Side-chain chemistry of a nanobody directed at a response regulator receiver protein

A helical surface that mixes nonpolar side chains with serines and charged groups asks a binder to cover exposed carbon without stranding polar atoms away from water. Here such a site belongs to a response regulator receiver protein from Aureimonas sp. AU4, and the binder is a nanobody. All structures and outcomes below are computed, not measured.

The target sequence is: MTTNDVLKNAADSPIAGKRVLIAEDDFYIAADLAYAFEREGAVVVGPLSTLAEGVAAASSGNPLDGAVLDINLFGERTYPLVDMLRERGVPCVLATGYGRSAIPILYQHIPHHQKPFDSQAVIASLFG

The starting nanobody is: EVQLVESGGGLVQAGGSLRLSCVASGITSSFKNVAWYRQPPGNERDWVATILDDIEAYADSVKGRFTVSRDNAKNTLYLQMNSLEPEDTATYYCWDPKEKIWGQGTLVTVSS

Predicted structure:
């Protein structure tokens, strides 16, 4: 009964079944994001903590419906990964400690959530 | 007109090594995001490795055995394949996602 209730609630969400890449190197933030998406019925790819892991996920050809990306993963800027995902048509949002002014002009049109953020707001900006 | 040409394939015994090359010609002003894929006999193409700027990424099945690299001066992508296994038998293709082009492929056969 409890398990069936969880599956029912997930199936009612507009993001149920959506595959979402999460790239975040902070364990607690990554866990919070993953939990929020999974509670809505999304399938989380990751959370991944390195840029190389993100490139591997984006390269694999597996379906992705969206991505939540920190700007910096252990000192590596994620903008090349953003470009790769956008070329695939995968919507992206940035969830980072940096403010908008630290984001290059070329990427300032991407929805941006500065830490600390509400994971539900991140979901809404990615899907709706 | 952009073209990708792979070479270096052949027959090799298990445990052996091969180095594949993919040479790009034409307008390839950004040969910075390029990848290797492989198609085993009777199967779909599978991702093998990608180089994106200076970031290297590998499929789990090849990590530690394969190394991707790039020579920007020669517009050449390399795949060094070590400790080859029969399961590595496939036609290997390079892929440029920006130009949306594949190479013609080079056959690698690994015998036991």
């Amino acid at each position: 009964m409890t398990t069936n209730d969880v599956l029912k609630n997930a199936a009612d969400s507009p993001i149920a079944g959506k595959r979402v890449l999460i790239a975040e190197d902070d364990f607690y933030i990554a866990a919070d994001l993953a939990y929020a998406f999974e509670r809505e019925g999304a399938v989380v790819v990751g959370p991944l903590s390195t840029l190389a892991e993100g490139v591997a996920a984006a390269s694999s050809g597996n379906p992705l419906d969206g991505a939540v990306l920190d700007i910096n993963l252990f000192g590596e800027r994620t903008y090349p990964l953003v470009d790769m995902l956008r070329e695939r048509g995968v919507p992206c949002v940035l969830a980072t400690g940096y403010g908008r002014s630290a984001i290059p002009i070329l990427y300032q049109h991407i929805p941006h959530h500065q830490k600390p953020f509400d994971s539900q707001a991140v979901i809404a900006s990615l899907f709706g | 007109e952009v073209q990708l040409v792979e070479s270096g394939g052949g027959l090799v015994q298990a445990g052996g090594s091969l180095r594949l090359s993919c040479v790009a010609s034409g307008i390839t002003s950004s040969f910075k995001n390029v990848a290797w894929y492989r198609q085993p006999p009777g199967n779909e193409r599978d991702w093998v490795a990608t180089i994106l700027d200076d970031i290297e990424a590998y499929a789990d099945s090849v990590k530690g055995r394969f190394t991707v690299s790039r020579d920007n001066a020669k517009n050449t992508l390399y795949l060094q394949m070590n400790s080859l296994e029969p399961e590595d038998t496939a036609t290997y293709y390079c892929w440029d996602p920006k130009e949306k082009i594949w190479g013609q492929g080079t056959l690698v056969t690994v015998s036991s």

Numbering is sequential along each chain and follows no antibody scheme. Initially, the binder's CDR2 sets Leu52 against target Pro80, Ile55 against target Leu51 and Ala52, and Ala57 against target Val55 and Ala56. Binder Thr50 touches target Val55 and hydrogen bonds to Ser59, while framework Tyr37 and Trp47 also meet that helix.

According to the prediction, replacing leucine 52 and isoleucine 55 with phenylalanine makes the binder far better at holding the target. The pose shifts, with Phe52 lying against target Asp83, Met84 and Glu87, and Phe55 covering target Leu51, Val55 and Pro80. Binder Trp95 gains a hydrogen bond to the backbone of target Ser59. The rings probably span the neighbouring helices better than the smaller side chains, although their shares cannot be separated. This candidate becomes the working design.

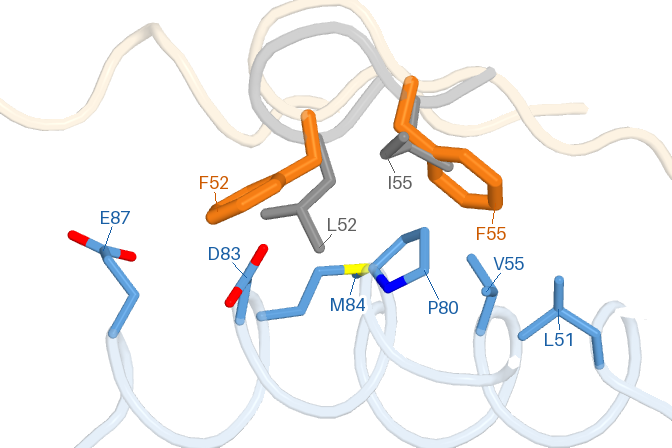
Leucine 52 and isoleucine 55 (old, gray, overlaid on the new pose) become phenylalanines (new, orange) beside target Leu51, Val55, Pro80 and Met84 (blue). Only one of the repeated predictions is pictured each time, with dashes for its possible hydrogen bonds; the description keeps to bonds found in a majority of the models.

The next candidate takes phenylalanine 52 to glutamine, phenylalanine 55 to leucine and proline 97 to glutamine. Predicted affinity worsens greatly. No reliable pose emerges, and the candidate is dropped. Since Pro97, in CDR3, only grazes target Ser59 and Gly61, losing both rings is the likelier cause.

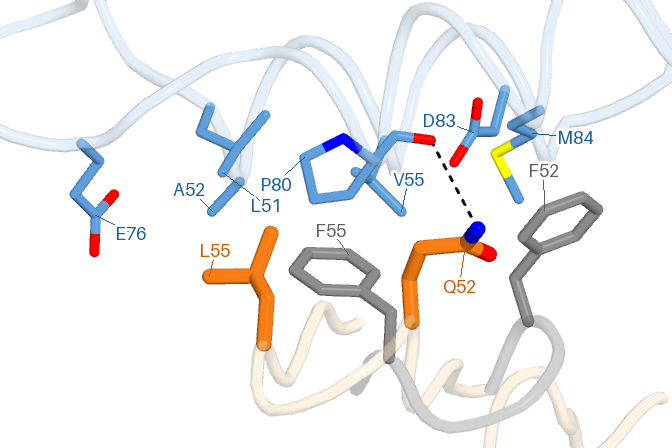
Phenylalanine 52 to glutamine and phenylalanine 55 to leucine, near target Leu51, Val55, Pro80 and Met84.

Modelling places lysine 32 to aspartate, glutamate 56 to threonine and lysine 100 to arginine above the working design. Where Lys100 only brushes target Gly61, Arg100 hydrogen bonds to its backbone, plausibly helped by its longer reach. In CDR1, Asp32 exchanges packing against target Glu87 for an unfavourable pairing of negative charges, but binder Asn33 gains a hydrogen bond to that glutamate. Position 56 has no lasting contact. The new bonds may outweigh the repulsion, and all three replacements are kept.

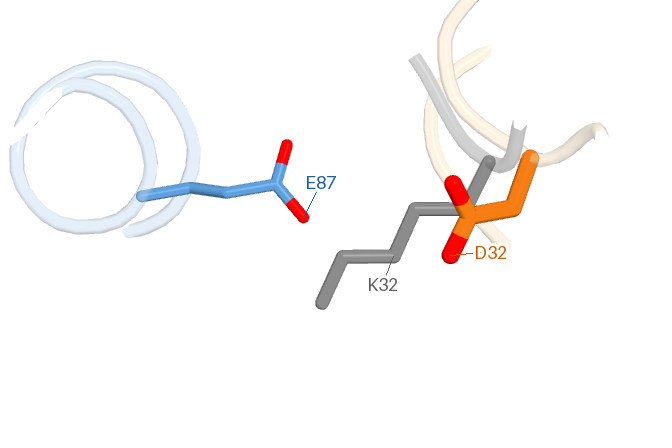
Lysine 32 to aspartate, beside target Glu87.

In the candidate with threonine 28 to isoleucine, proline 97 to isoleucine and glutamate 99 to asparagine, predicted binding is preserved. Ile97 rests more fully on target Ser59 than proline does, while the other positions stay clear. Covering a small polar residue apparently adds little, and the working design stands.

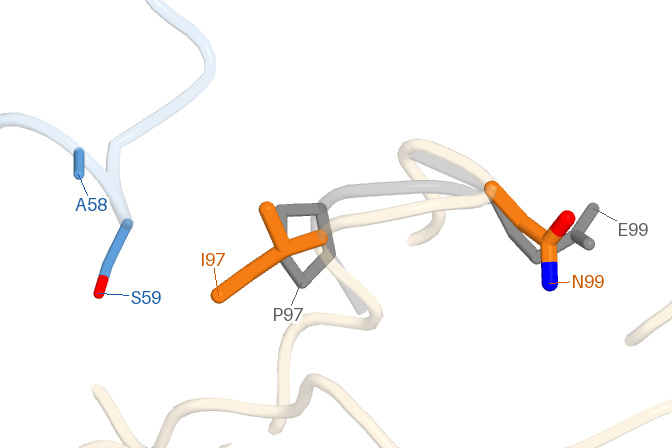
Proline 97 to isoleucine and glutamate 99 to asparagine, with target Ala58 and Ser59.

Changing asparagine 33 to serine, phenylalanine 52 to leucine, alanine 57 to valine and lysine 98 to arginine is predicted to leave the binder far worse at holding the target. Its placement is uncertain, and it is set aside. Leucine may cover target Met84 poorly, serine may fall short of target Glu87, or valine may crowd target Val55.

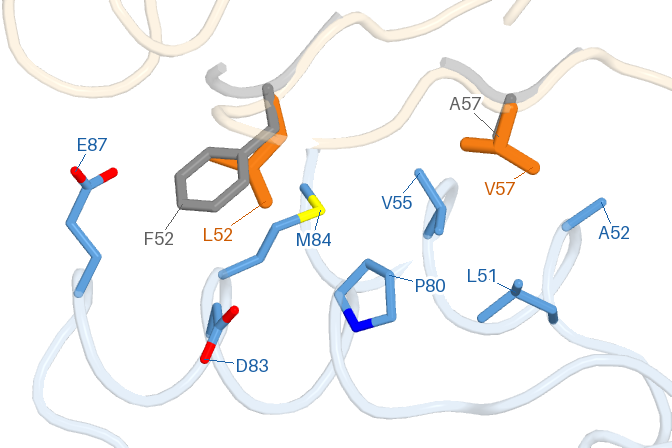
Phenylalanine 52 to leucine and alanine 57 to valine, overlaid on the earlier pose near target Val55, Met84 and Glu87.

Another candidate combines serine 30 to glycine, proline 97 to isoleucine and glutamate 99 to asparagine. Computed affinity is maintained. Ile97 again meets target Ser59, and positions 30 and 99 make no stable contact. Binder Asp32 no longer sits near target Glu87, without evident benefit, and nothing is carried forward.

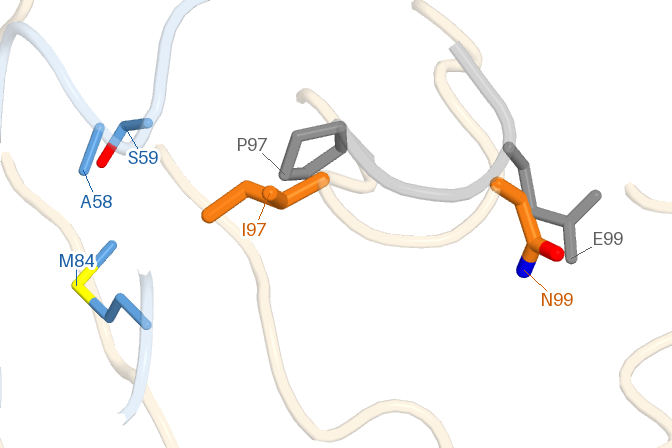
Proline 97 to isoleucine and glutamate 99 to asparagine, with target Ala58, Ser59 and Met84.

The calculation ranks valine 34 to methionine, aspartate 53 to glycine, proline 97 to isoleucine and glutamate 99 to asparagine above the working design. Of these, only Ile97 touches the target, at Ser59. Binder Thr50 now reaches target Met84, and binder Asp32 leaves target Glu87, though binder Arg100 approaches the similarly charged target Arg88. Because the replacements at 97 and 99 bring no gain in earlier combinations, Met34 or Gly53 may help indirectly, perhaps by adjusting the loops. All four enter the working design.

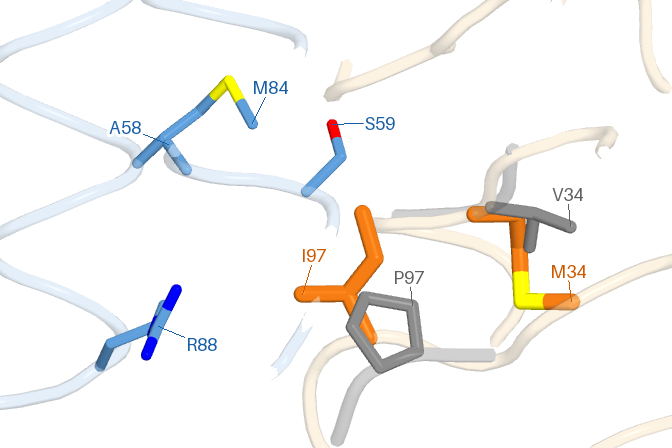
Proline 97 to isoleucine and valine 34 to methionine, with target Ser59, Met84 and Arg88.

With phenylalanine 52 to threonine, tyrosine 58 to valine and isoleucine 97 to valine, modelled binding is sharply diminished. Thr52 merely skims target Pro80 and Met84, and binder Thr50 loses that methionine. Position 58 gives up a faint contact with target Ala52. Val97 adds contacts with target Met84 and Arg88, but these seem unable to make up for the missing ring at 52. The candidate is discarded.

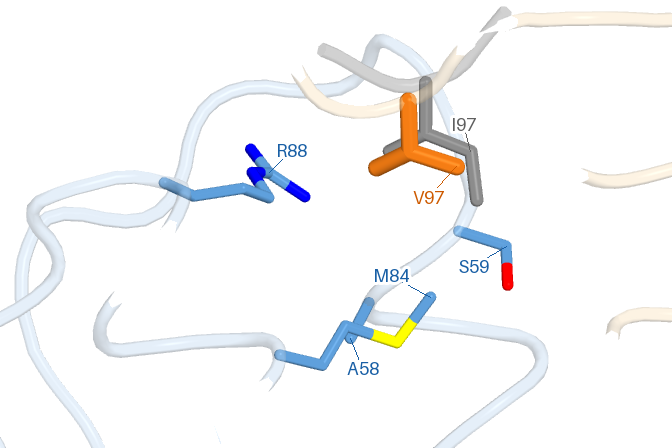
Isoleucine 97 to valine, near target Ser59, Met84 and Arg88.

By prediction, phenylalanine 55 to valine, tyrosine 58 to leucine, isoleucine 97 to threonine and lysine 98 to arginine greatly loosen the binder's hold. No dependable structure results, and none is kept. Valine is probably too short to bridge target Leu51, Val55 and Pro80, though the other replacements may contribute.

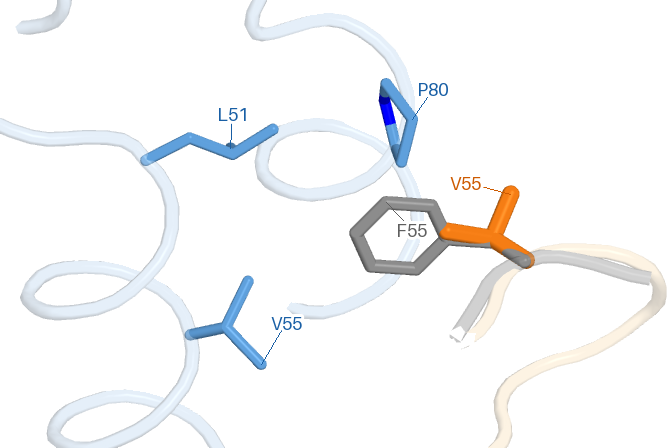
Phenylalanine 55 to valine, overlaid on the earlier pose against target Leu51, Val55 and Pro80.

Within CDR1, a candidate takes threonine 28 to isoleucine, serine 30 to glycine and asparagine 33 to alanine. Expected affinity is about the same. Positions 28 and 30 remain off the interface. By now Asn33 only brushes target Met84 and Glu87, and alanine still brushes the methionine, so the amide appears dispensable. The working design is unchanged.

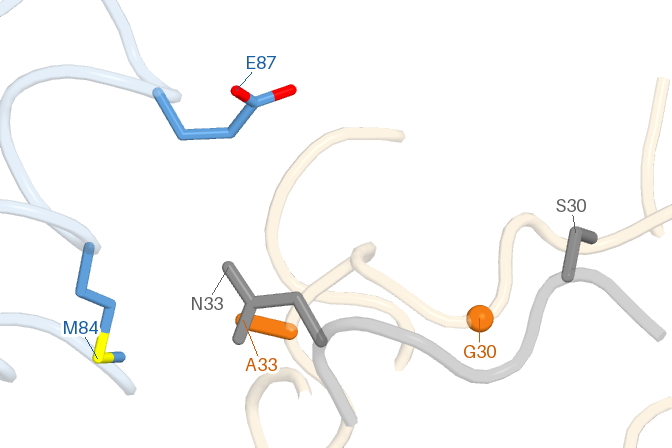
Asparagine 33 to alanine and serine 30 to glycine, with target Met84 and Glu87.

Modelling puts alanine 57 to tryptophan with tryptophan 95 to proline far below the working design. The pair yields no trustworthy pose and is dropped. An indole may not fit where alanine meets target Val55, while proline cannot donate the hydrogen bond to the backbone of target Ser59 and may distort the base of CDR3.

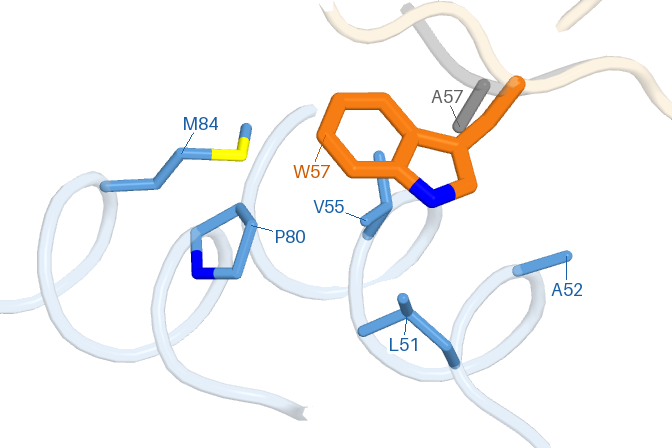
Alanine 57 to tryptophan, near target Leu51, Ala52 and Val55.

For asparagine 33 to tyrosine with threonine 50 to serine, predicted binding is much diminished. The binder cannot be placed reliably, and neither replacement is retained. Serine lacks the methyl group that probably helps Thr50 meet target Val55 and Met84, and tyrosine may crowd target Met84 and Glu87.

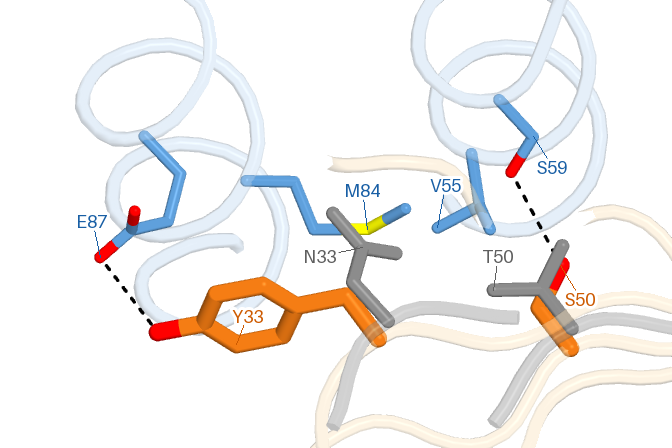
Threonine 50 to serine and asparagine 33 to tyrosine, with target Val55, Ser59, Met84 and Glu87.

According to the model, threonine 50 to serine with isoleucine 97 to valine makes the binder worse at holding the target. Ser50 keeps the hydrogen bond to target Ser59 but loses target Val55 and Met84, whereas Val97 still rests on Ser59. This points to the threonine methyl without isolating it, and the working design stays.

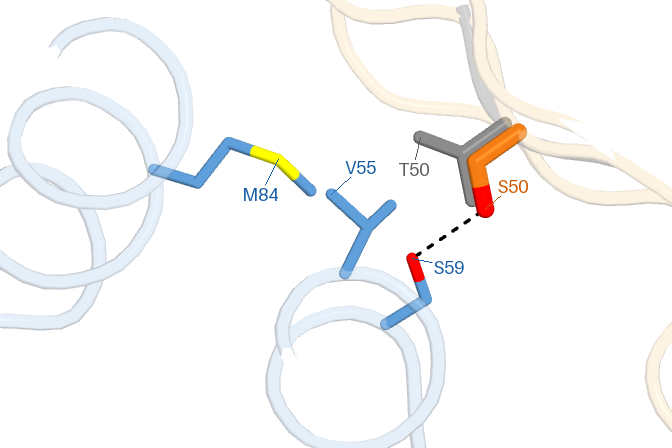
Threonine 50 to serine, among target Val55, Ser59 and Met84.

A further candidate carries asparagine 33 to histidine, phenylalanine 55 to alanine and lysine 98 to leucine. Predicted affinity falls steeply. It has no well-defined pose and is rejected. Asn33 and Lys98 make only glancing contacts beforehand, so uncovering target Leu51, Val55 and Pro80 is the simplest explanation.

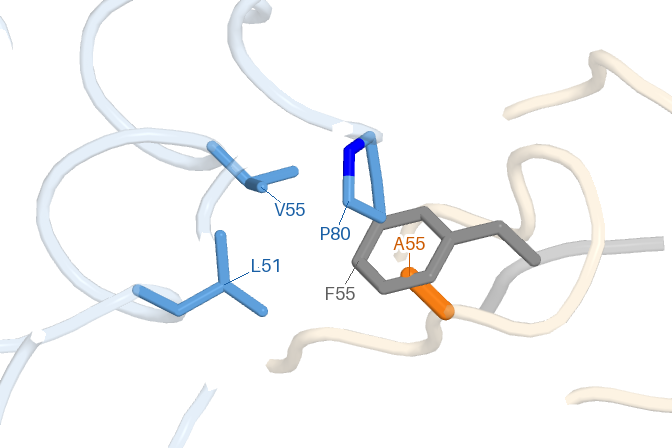
Phenylalanine 55 to alanine, facing target Leu51, Val55 and Pro80.

The calculation places alanine 35 to leucine with phenylalanine 55 to isoleucine far below the working design. The geometry is unresolved, and both are left behind. Isoleucine is nonpolar but lacks the flat face that the ring offers target Pro80 and its neighbours, and leucine may be too bulky where Ala35 just reaches target Ser59.

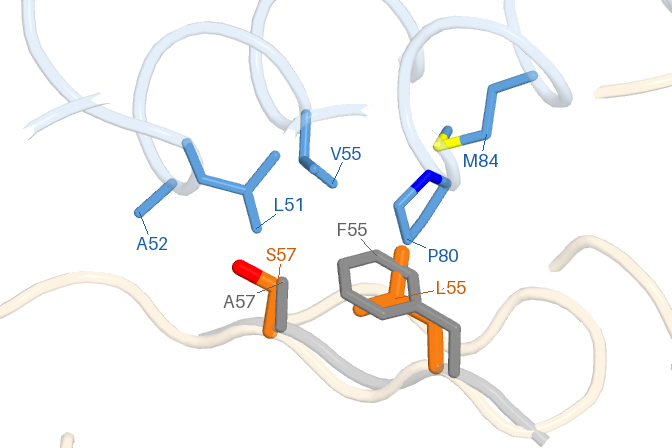
Phenylalanine 55 to leucine and alanine 57 to serine, near target Leu51, Val55, Pro80 and Met84.

Ahead of that pair in the series, and made from the same working design, comes phenylalanine 55 to leucine with alanine 57 to serine and arginine 100 to serine, whose predicted binding is greatly diminished. Leu55 retains target Pro80 but loses target Leu51 and Val55, and Ser100 no longer reaches target Gly61. Ser57 still touches target Val55, while binder Thr50 loses target Met84. Both ends of the interface seem to suffer, and this candidate is also dropped. Its leucine suggests how the equally small isoleucine might leave the patch uncovered.

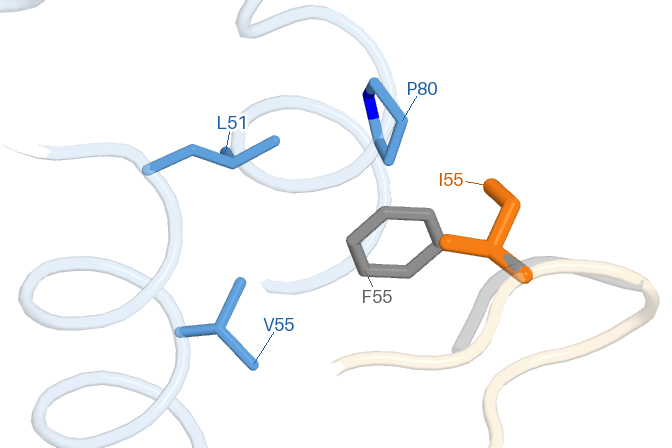
Phenylalanine 55 to isoleucine, overlaid on the earlier pose against target Leu51, Val55 and Pro80.

Changing phenylalanine 52 to glutamine and phenylalanine 55 to tryptophan is predicted to weaken the hold severely. No credible pose is found, and neither is adopted. Glutamine offers target Met84 less nonpolar surface, and tryptophan may be oversized beside target Pro80, but the pairing leaves its own effect unknown.

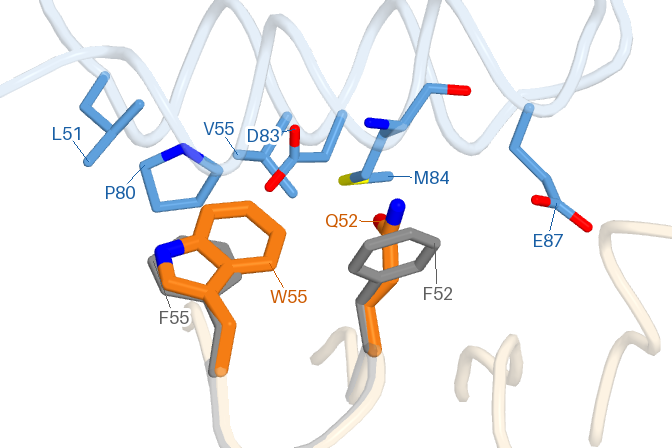
Phenylalanine 55 to tryptophan and phenylalanine 52 to glutamine, overlaid on the earlier pose near target Leu51, Val55, Pro80 and Met84.

Another candidate joins asparagine 33 to arginine, phenylalanine 55 to leucine and tryptophan 95 to glutamate. Computed affinity worsens greatly. It too lacks a reliable pose and is set aside. Leucine probably covers less of the nonpolar patch, and a carboxylate cannot replace the indole as a donor to the backbone of target Ser59.

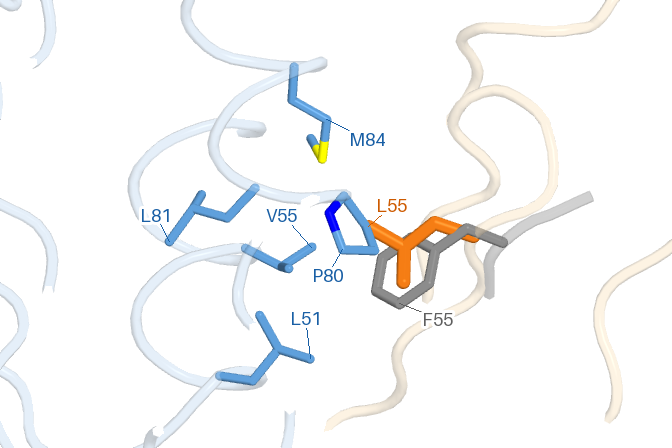
Phenylalanine 55 to leucine, overlaid on the earlier pose near target Leu51, Val55, Pro80 and Met84.

The best design overall carries Asp32, Met34, Phe52, Gly53, Phe55, Thr56, Ile97, Asn99 and Arg100. It has a confidently modelled interface and is predicted to bind far better than the start.

Its sequence is: EVQLVESGGGLVQAGGSLRLSCVASGITSSFDNMAWYRQPPGNERDWVATIFGDFTAYADSVKGRFTVSRDNAKNTLYLQMNSLEPEDTATYYCWDIKNRIWGQGTLVTVSS

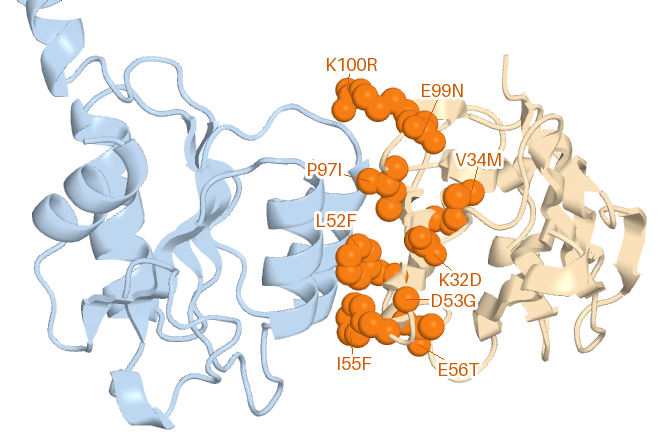
The final complex, with the target pale blue, the binder pale orange and side chains that differ from the start as orange spheres.

The predictions favour phenylalanine at binder position 55, over target Leu51, Val55 and Pro80, and at position 52, along target Asp83, Met84 and Glu87. They favour threonine at 50, which combines nonpolar packing with a hydrogen bond to target Ser59, and are consistent with a small residue at 57. Binder Trp95, Tyr37 and Arg100 supply hydrogen bonds to the target backbone at Ser59, Ser60 and Gly61, while binder Trp47 and Ile97 add packing. The clearest thing to avoid is giving up either phenylalanine, since every candidate that does so is predicted to bind far worse, albeit always alongside other replacements. More tentatively, the predictions discourage added bulk at binder positions 33, 35 and 57, and the loss of the donors at 95 and 100.